# An antibody Fv against the BRCT domain of a DNA ligase

The target was the BRCT domain of DNA ligase from Trichormus variabilis, and the site was a helix with its neighbouring loops. Nothing was measured in a lab: every structure was predicted, and each effect was judged by computation.

Target sequence: NANLKLVGKTFVITGTLPTLKRDEAKALIQKAGGKITESVSKKTDYLVVGEDAGSKLEKAQTLGIKQLSEAELLKILA

Starting Fv: VH: QVQLVQSGAEVKKPGASVKVSCKAFGYTLTGYLIHWVRQAPGQGLEWVGWIDPEDDEINYAQKFQGRVTMTRDTSISTAYMELSRLRSDDTAVYYCARLDYGKLFFRIWGQGTMVTVSS VL: DIQMTQSPSSVSASVGDRVTIACRASESITKNLNWYQQRPGKAPQLLIYAASNLHSGVPSRFSGSGSGTDFTLTINSLQPEDFATYYCQQYGNLTVTFGGGTKLEIK

The two are predicted to dock like this:
């Protein structure tokens, strides 16, 4: 049960995830109480990183934002 | 292979604007921030700012706020930097640059565009 | 913005000498510091990344050290091709700052 595990946490998704479509990943995060934004900022808690991640990875690395693979995200939600 | 190719040298009068282009080859433009760095003759490197070509987010160095505009056209894989109200101390070589994949250092630099501001 | 103070602004040295160049950040940047070499008329070339990691193809006579606010580039046994200007560069908070540069003149 992953409900509300992500309350107070802000996420950005970048790249192509192995099994989830972006909208599916967004829905899972939102169902667990997390917030989705399209831009990386100091307020971002996690960047969910798929294949061919772009400029948002550079921003997250610069700001020290924690990165999650799809597998790591799903493990948190389990 | 991966390269950034810039527009040619410009000569401008004080008060004018200049728009420098930076065309990406060998990779997808939206995959990296495009940084702009300038260097006045005989002086050091000065960061101007970056644009995120994916979503048009920008971040300008405070010194250039209000005079610089960075844009891009993803259909032709090109980023732009426009500097307005030029003055003589804007004379410099302007570089576009991007980071190495997965690392936080500038590996890919454009060839530079000399902008000369003179009356 | 983070300020980077680089010293000395110039140095004159002989082939075979050891040269040390320093950069100081106005606040801790952990190890988020790069060193570049720039020859006249050329774009800068990476030497050292993340304070101490030697970039591929850079001669081992170059080394970097430091963390926090104080950083050092060392060139052991100078060669004629090392005549150039050297810059440190911080990255953090989505910004970039270069040091003022050190011009190395070979006697």
């Amino acid at each position: 049960n992953a409900n509300l595990k992500l309350v107070g946490k802000t996420f950005v998704i970048t790249g192509t995830l192995p099994t989830l479509k972006r909208d599916e990943a967004k829905a899972l995060i939102q169902k667990a109480g997390g917030k989705i934004t399209e831009s990386v900022s100091k307020k971002t808690d996690y960047l969910v990183v798929g294949e061919d991640a772009g400029s948002k990875l550079e921003k997250a690395q610069t700001l020290g934002i924690k990165q999650l693979s799809e597998a790591e995200l799903l493990k948190i939600l389990a | 292979q991966v390269q950034l190719v810039q527009s040619g040298a410009e000569v401008k009068k004080p008060g004018a604007s200049v728009k420098v282009s930076c065309k990406a080859f060998g990779y997808t433009l939206t995959g990296y921030l495009i940084h702009w760095v300038r260097q006045a003759p005989g002086q050091g490197l000065e960061w101007v700012g970056w644009i995120d070509p994916e979503d048009d987010e920008i971040n300008y160095a405070q010194k250039f706020q209000g005079r610089v505009t960075m844009t891009r056209d993803t259909s032709i894989s090109t980023a732009y930097m426009e500097l307005s109200r030029l003055r003589s101390d804007d004379t410099a070589v302007y570089y576009c640059a991007r980071l190495d994949y997965g690392k936080l250092f500038f590996r890919i630099w454009g060839q530079g565009t000399m902008v000369t501001v003179s009356s | 913005d983070i300020q980077m103070t680089q010293s000395p602004s110039s140095v004159s040295a002989s082939v075979g000498d050891r040269v040390t160049i320093a950069c100081r950040a106005s606040e801790s940047i952990t190890k988020n510091l790069n060193w570049y070499q720039q020859r006249p008329g050329k774009a800068p070339q990476l030497l050292i990344y993340a304070a101490s990691n030697l970039h591929s193809g850079v001669p081992s006579r170059f080394s970097g050290s430091g963390s926090g606010t104080d950083f050092t580039l060392t060139i052991n046994s100078l060669q004629p091709e090392d005549f150039a200007t050297y810059y440190c560069q911080q990255y953090g908070n989505l910004t970039v700052t270069f040091g003022g540069g050190t011009k190395l003149e070979i006697k």

Numbering ran sequentially along each chain, without an antibody scheme. The target helix presented Ser55, Lys56, Glu58 and Lys59 to heavy-chain CDR-H1 and the acidic CDR-H2. CDR-H3 lay against target Glu58 and Gln61, while light-chain Leu94 covered target Lys59, Thr62 and Leu63. Each mutant was built from and compared with the reference, the best design so far.

## CDR-H1 and CDR-H2 at the start of the helix

The first mutant combined heavy-chain Tyr32 to Leu, Asp52 to Ser and Glu57 to Tyr, and computed binding went down sharply. Asp52 and Glu57 had both formed salt bridges with target Lys59, and Asp52 had also hydrogen-bonded to target Ser55, whereas Tyr32 had only grazed the helix. The mutant could not be placed reliably, so its contacts were unknown. Removing two acids from around one lysine was a plausible cause, though no swap was isolated.

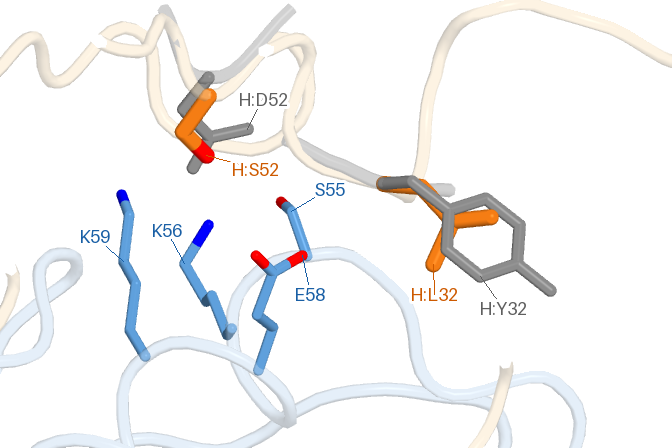
Heavy-chain Asp52 to Ser and Tyr32 to Leu are overlaid on the reference pose, with old side chains gray, new ones orange, and target Ser55, Lys56, Glu58 and Lys59 blue. The close-ups each come from a single predicted structure, whose polar contacts are dashed; the text goes by what most predictions agree on, which may be fewer bonds.

Heavy-chain Tyr32 to His, alone, was predicted to be advantageous and became the reference. Where tyrosine had brushed target Ser55 and Glu58, histidine hydrogen-bonded to Glu58. Heavy-chain Glu54 also gained a bond to the Ser55 backbone, although heavy-chain Leu33 stopped resting on that serine. The smaller ring probably placed a donor better for the target's carboxylate.

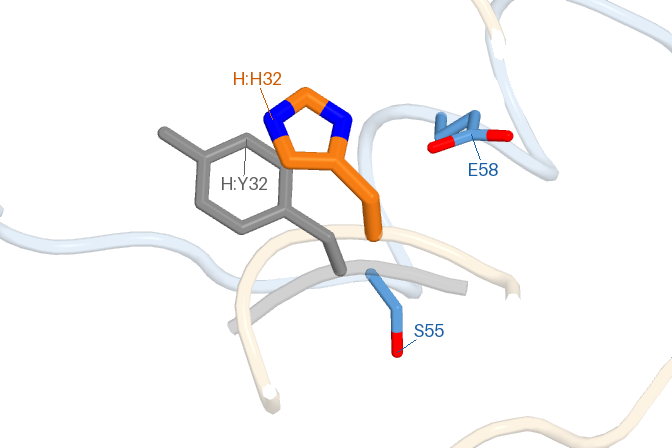
Heavy-chain Tyr32 to His is shown beside target Ser55 and Glu58.

Heavy-chain Gly31 to Ser, Glu54 to Asp and Glu57 to Asp together lowered computed binding and were dropped. Ser31 remained as marginal as the glycine, and Asp57 kept the salt bridge to target Lys59. Position 54 traded its hydrogen bonds with target Ser55 for a salt bridge with Lys56, and heavy-chain His32 lost its bond to target Glu58. Those losses may have outweighed the new charge pair.

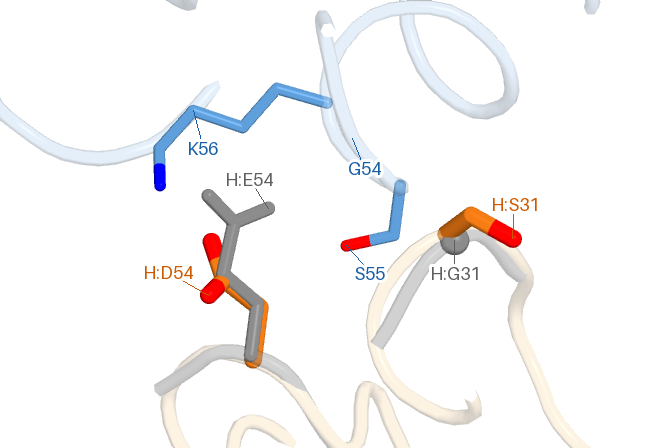
Heavy-chain Glu54 to Asp and Gly31 to Ser appear with target Gly54, Ser55 and Lys56.

## CDR-H1 and CDR-H3 along the helix

Computed binding went up with heavy-chain Gly31 to Thr, heavy-chain Gly102 to Ala and light-chain Asn32 to Gly, and all three were carried forward. Thr31 turned a faint contact into a backbone-to-backbone hydrogen bond with target Ser55. Position 102 still only skimmed target Gln61, and light-chain position 32 gave up a glancing contact with target Thr62.

Around target Glu58, heavy-chain His35 gained a hydrogen bond and Tyr101 gained packing, while His32 and the Leu33 backbone lost their bonds. Heavy-chain Thr30 also lost its backbone bond to target Ser55. With so much exchanged, no single swap could take the credit.

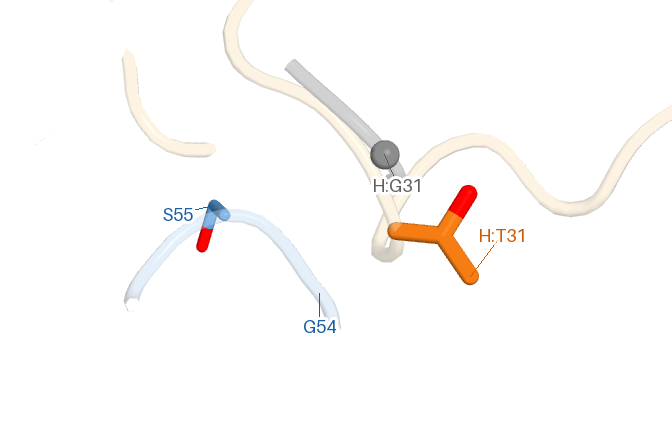
Heavy-chain Gly31 to Thr is drawn next to target Gly54 and Ser55.

Heavy-chain Thr31 to His was predicted to be tolerated, with no advantage, so the reference kept threonine. Both residues made the same backbone bond to target Ser55. Because that bond used main-chain atoms, the side chain probably mattered little.

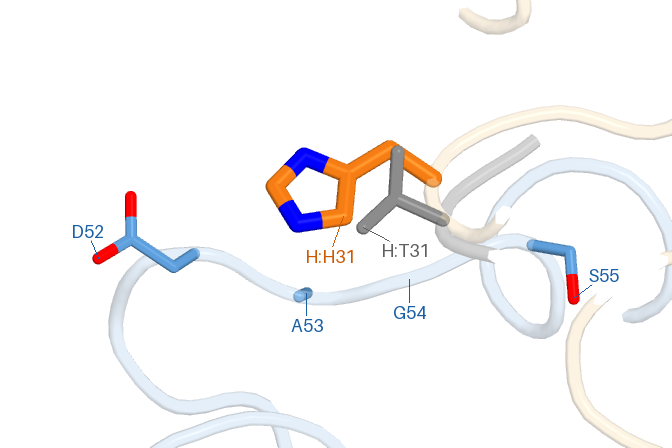
Heavy-chain Thr31 to His is shown with target Asp52, Ala53, Gly54 and Ser55.

Swapping heavy-chain Tyr101 to Trp left computed binding about level, and tyrosine stayed. Tryptophan preserved the packing against target Leu57 and Glu58 but lost a backbone hydrogen bond to Gln61, while the light chain gained contacts with target Thr62. Either aromatic ring seemed able to cover this patch.

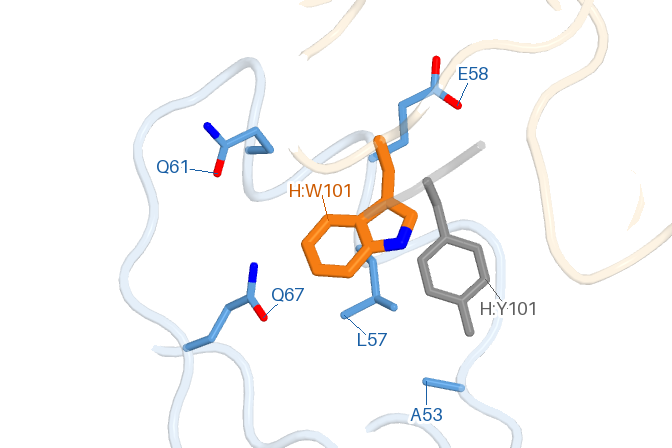
Heavy-chain Tyr101 to Trp appears among target Ala53, Leu57, Glu58 and Gln61.

## The heavy-chain loops and CDR-L3

Heavy-chain Glu57 to Arg with light-chain Asn93 to Ser was predicted to be severely damaging. In the reference, Glu57 had paired with target Lys59, and Asn93 had bonded backbone to backbone with target Thr62. No dependable pose emerged for the mutant, which was discarded. A positive charge facing the lysine was the likeliest problem, although the light-chain swap could not be cleared.

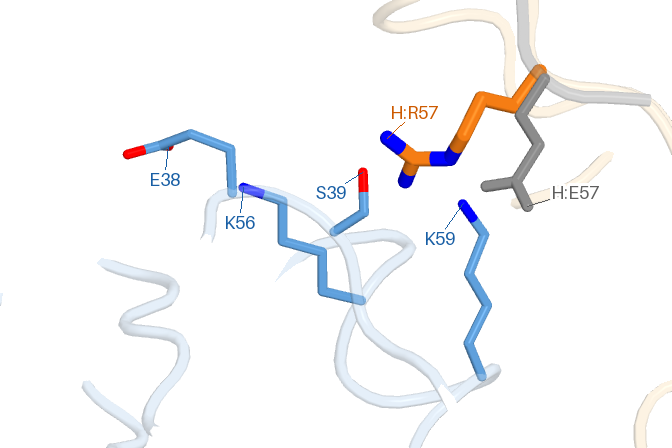
Heavy-chain Glu57 to Arg is overlaid on the reference pose near target Glu38, Ser39, Lys56 and Lys59.

Heavy-chain Tyr101 to Arg was neutral in the prediction and was not kept. Arginine gave up the ring's packing on target Leu57 and Glu58, but it hydrogen-bonded to the backbone of target Ala53 and Gly54 and retained the bond to Gln61. Polar contacts with the loop apparently made up for the lost packing.

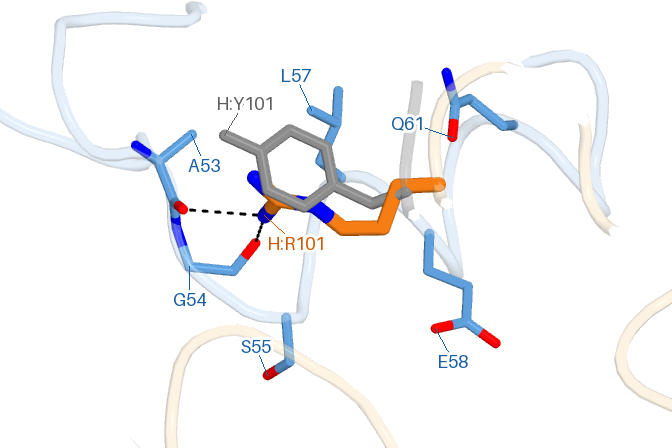
Heavy-chain Tyr101 to Arg is shown with target Ala53, Gly54, Leu57, Glu58 and Gln61.

When heavy-chain Tyr101 to Arg was joined by heavy-chain Ala102 to Val and light-chain Leu94 to Ile, computed binding went down and the reference stood. Arg101 made the same bonds as before. Val102 lost alanine's faint contact with target Gln61, and Ile94 still lay against target Lys59 and Leu63 but lost its backbone bond to Thr62. Since arginine alone had been tolerated, suspicion fell on one or both beta-branched residues, which can restrict a loop's backbone.

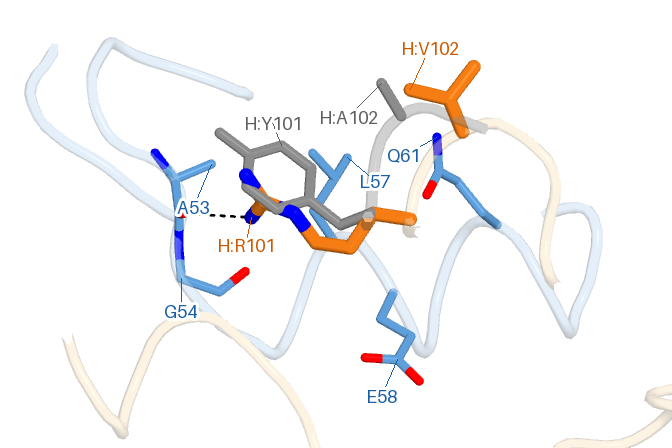
Heavy-chain Tyr101 to Arg and Ala102 to Val are drawn with target Ala53, Gly54, Leu57, Glu58 and Gln61.

A mutant carrying heavy-chain Thr31 to Gly, heavy-chain Leu33 to Ala and light-chain Asn93 to Gln was predicted to be very damaging and was set aside. Positions 31 and 93 kept their backbone bonds to target Ser55 and Thr62, respectively. Leu33, however, had nestled against target Ser55, Glu58 and Lys59, and alanine scarcely reached the first two. Losing that central packing was the most plausible explanation, though it was not tested alone.

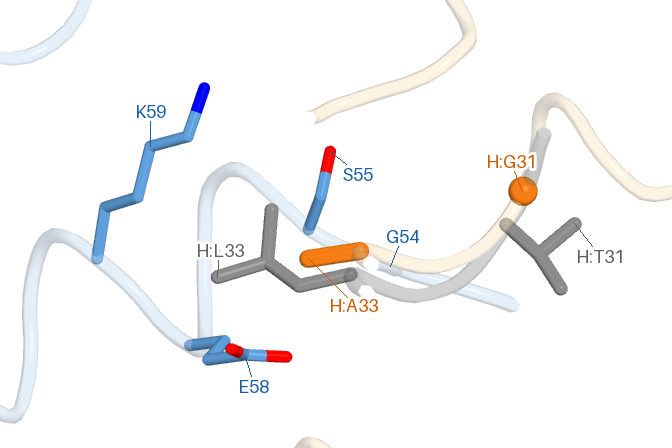
Heavy-chain Leu33 to Ala and Thr31 to Gly appear with target Gly54, Ser55, Glu58 and Lys59.

On its own, heavy-chain Glu57 to Asp was predicted to be tolerated, and the reference retained glutamate. The shorter acid still formed the salt bridge with target Lys59, suggesting that charge mattered more than length. The earlier decline involving this swap therefore more likely depended on its companions, heavy-chain Ser31 and Asp54.

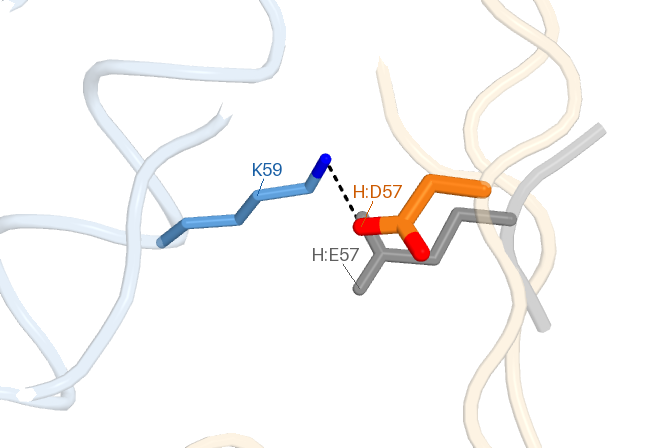
Heavy-chain Glu57 to Asp is shown opposite target Lys59.

## CDR-H3 and CDR-H1 around target Ser55, Glu58 and Gln61

Heavy-chain Ala102 to Gly raised computed binding, returning the original residue to the reference. Alanine had hardly met target Gln61, whereas glycine's backbone hydrogen-bonded to it, although heavy-chain Tyr101 and Leu104 lost packing on target Glu58. Glycine's flexibility probably let the loop make that bond. The earlier gain that included Ala102 thus probably came from the accompanying swaps.

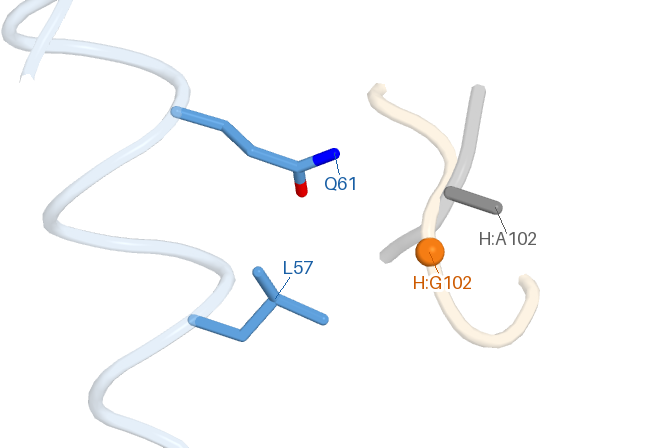
Heavy-chain Ala102 to Gly is drawn beside target Leu57 and Gln61.

The pair of heavy-chain Thr31 to Gln and Leu99 to Thr was predicted to be advantageous, and both were kept. Gln31 maintained the backbone bond to target Ser55. Leu99 had simply rested against target Glu58, while threonine kept that packing and added a hydrogen bond. Heavy-chain Asp55 also gained a salt bridge with target Lys59. Giving the glutamate a hydroxyl partner was the likelier source of the gain, but the swaps were not separated.

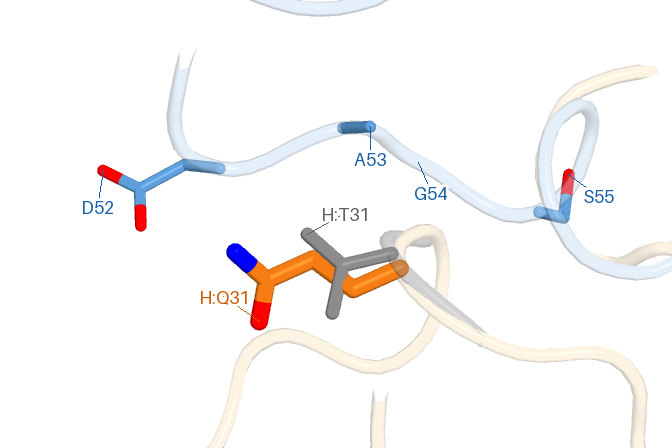
Heavy-chain Thr31 to Gln is shown with target Asp52, Ala53, Gly54 and Ser55.

With heavy-chain Leu104 to Pro, computed binding fell steeply, so leucine stayed. It had covered target Gln61 and Thr62, which proline only brushed. Heavy-chain Glu54, Asp55 and Tyr101 also lost contacts with target Ser55, Lys59 and Ala53, respectively. Proline probably both removed hydrophobic surface and distorted the loop.

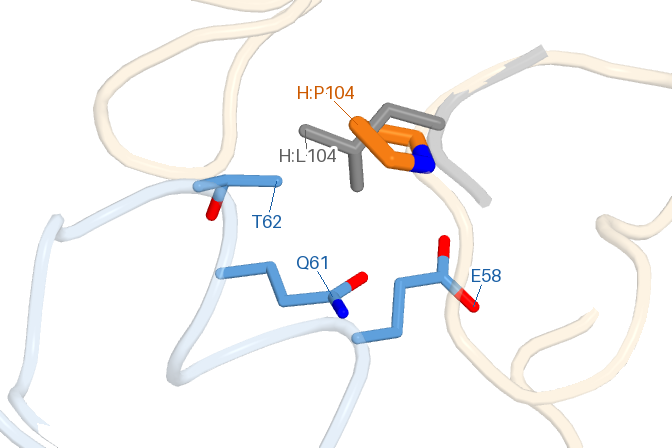
Heavy-chain Leu104 to Pro appears with target Glu58, Gln61 and Thr62.

Heavy-chain Gln31 to Phe made no appreciable difference to computed binding and was not adopted. The backbone bond to target Ser55 persisted, again suggesting that this position worked mainly through its main chain.

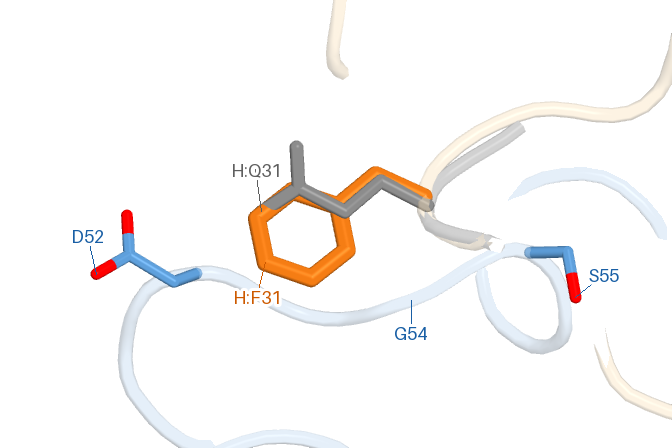
Heavy-chain Gln31 to Phe is drawn near target Asp52, Gly54 and Ser55.

## The whole interface

The best design carried heavy-chain Gly31 to Gln, Tyr32 to His and Leu99 to Thr, plus light-chain Asn32 to Gly. Its predicted binding was far better than that of the starting Fv, and its interface was modelled with confidence.

Final Fv: VH: QVQLVQSGAEVKKPGASVKVSCKAFGYTLTQHLIHWVRQAPGQGLEWVGWIDPEDDEINYAQKFQGRVTMTRDTSISTAYMELSRLRSDDTAVYYCARTDYGKLFFRIWGQGTMVTVSS VL: DIQMTQSPSSVSASVGDRVTIACRASESITKGLNWYQQRPGKAPQLLIYAASNLHSGVPSRFSGSGSGTDFTLTINSLQPEDFATYYCQQYGNLTVTFGGGTKLEIK

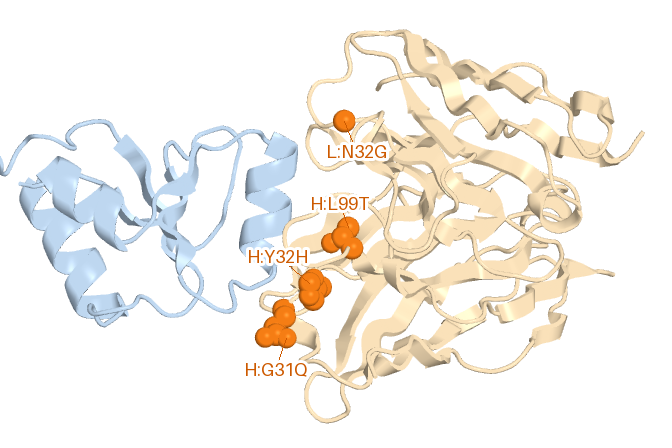
The final complex is shown with the target pale blue, the binder pale orange and side chains that differ from the start as orange spheres.

The predictions favored a binder that matched the helix's charges and covered the surface between them. Acids at heavy-chain 52, 54, 55 and 57 surrounded target Ser55, Lys56 and Lys59, with either Asp or Glu serving at 57. Target Glu58 suited hydrogen-bond donors, supplied by heavy-chain His35 and Thr99 and light-chain Tyr91. Histidine was preferred to tyrosine at heavy-chain 32, although its own bond did not persist.

Bulky hydrophobic side chains at heavy-chain Leu33, Trp50 and Leu104 and light-chain Leu94 provided packing, and glycine was favored at heavy-chain 102. Heavy-chain 31 and 101 accepted varied side chains. The predictions argued against proline at heavy-chain 104 and, from combined swaps only, against removing or reversing the charges facing target Lys59, shrinking heavy-chain Leu33, or placing beta-branched residues at heavy-chain 102 and light-chain 94.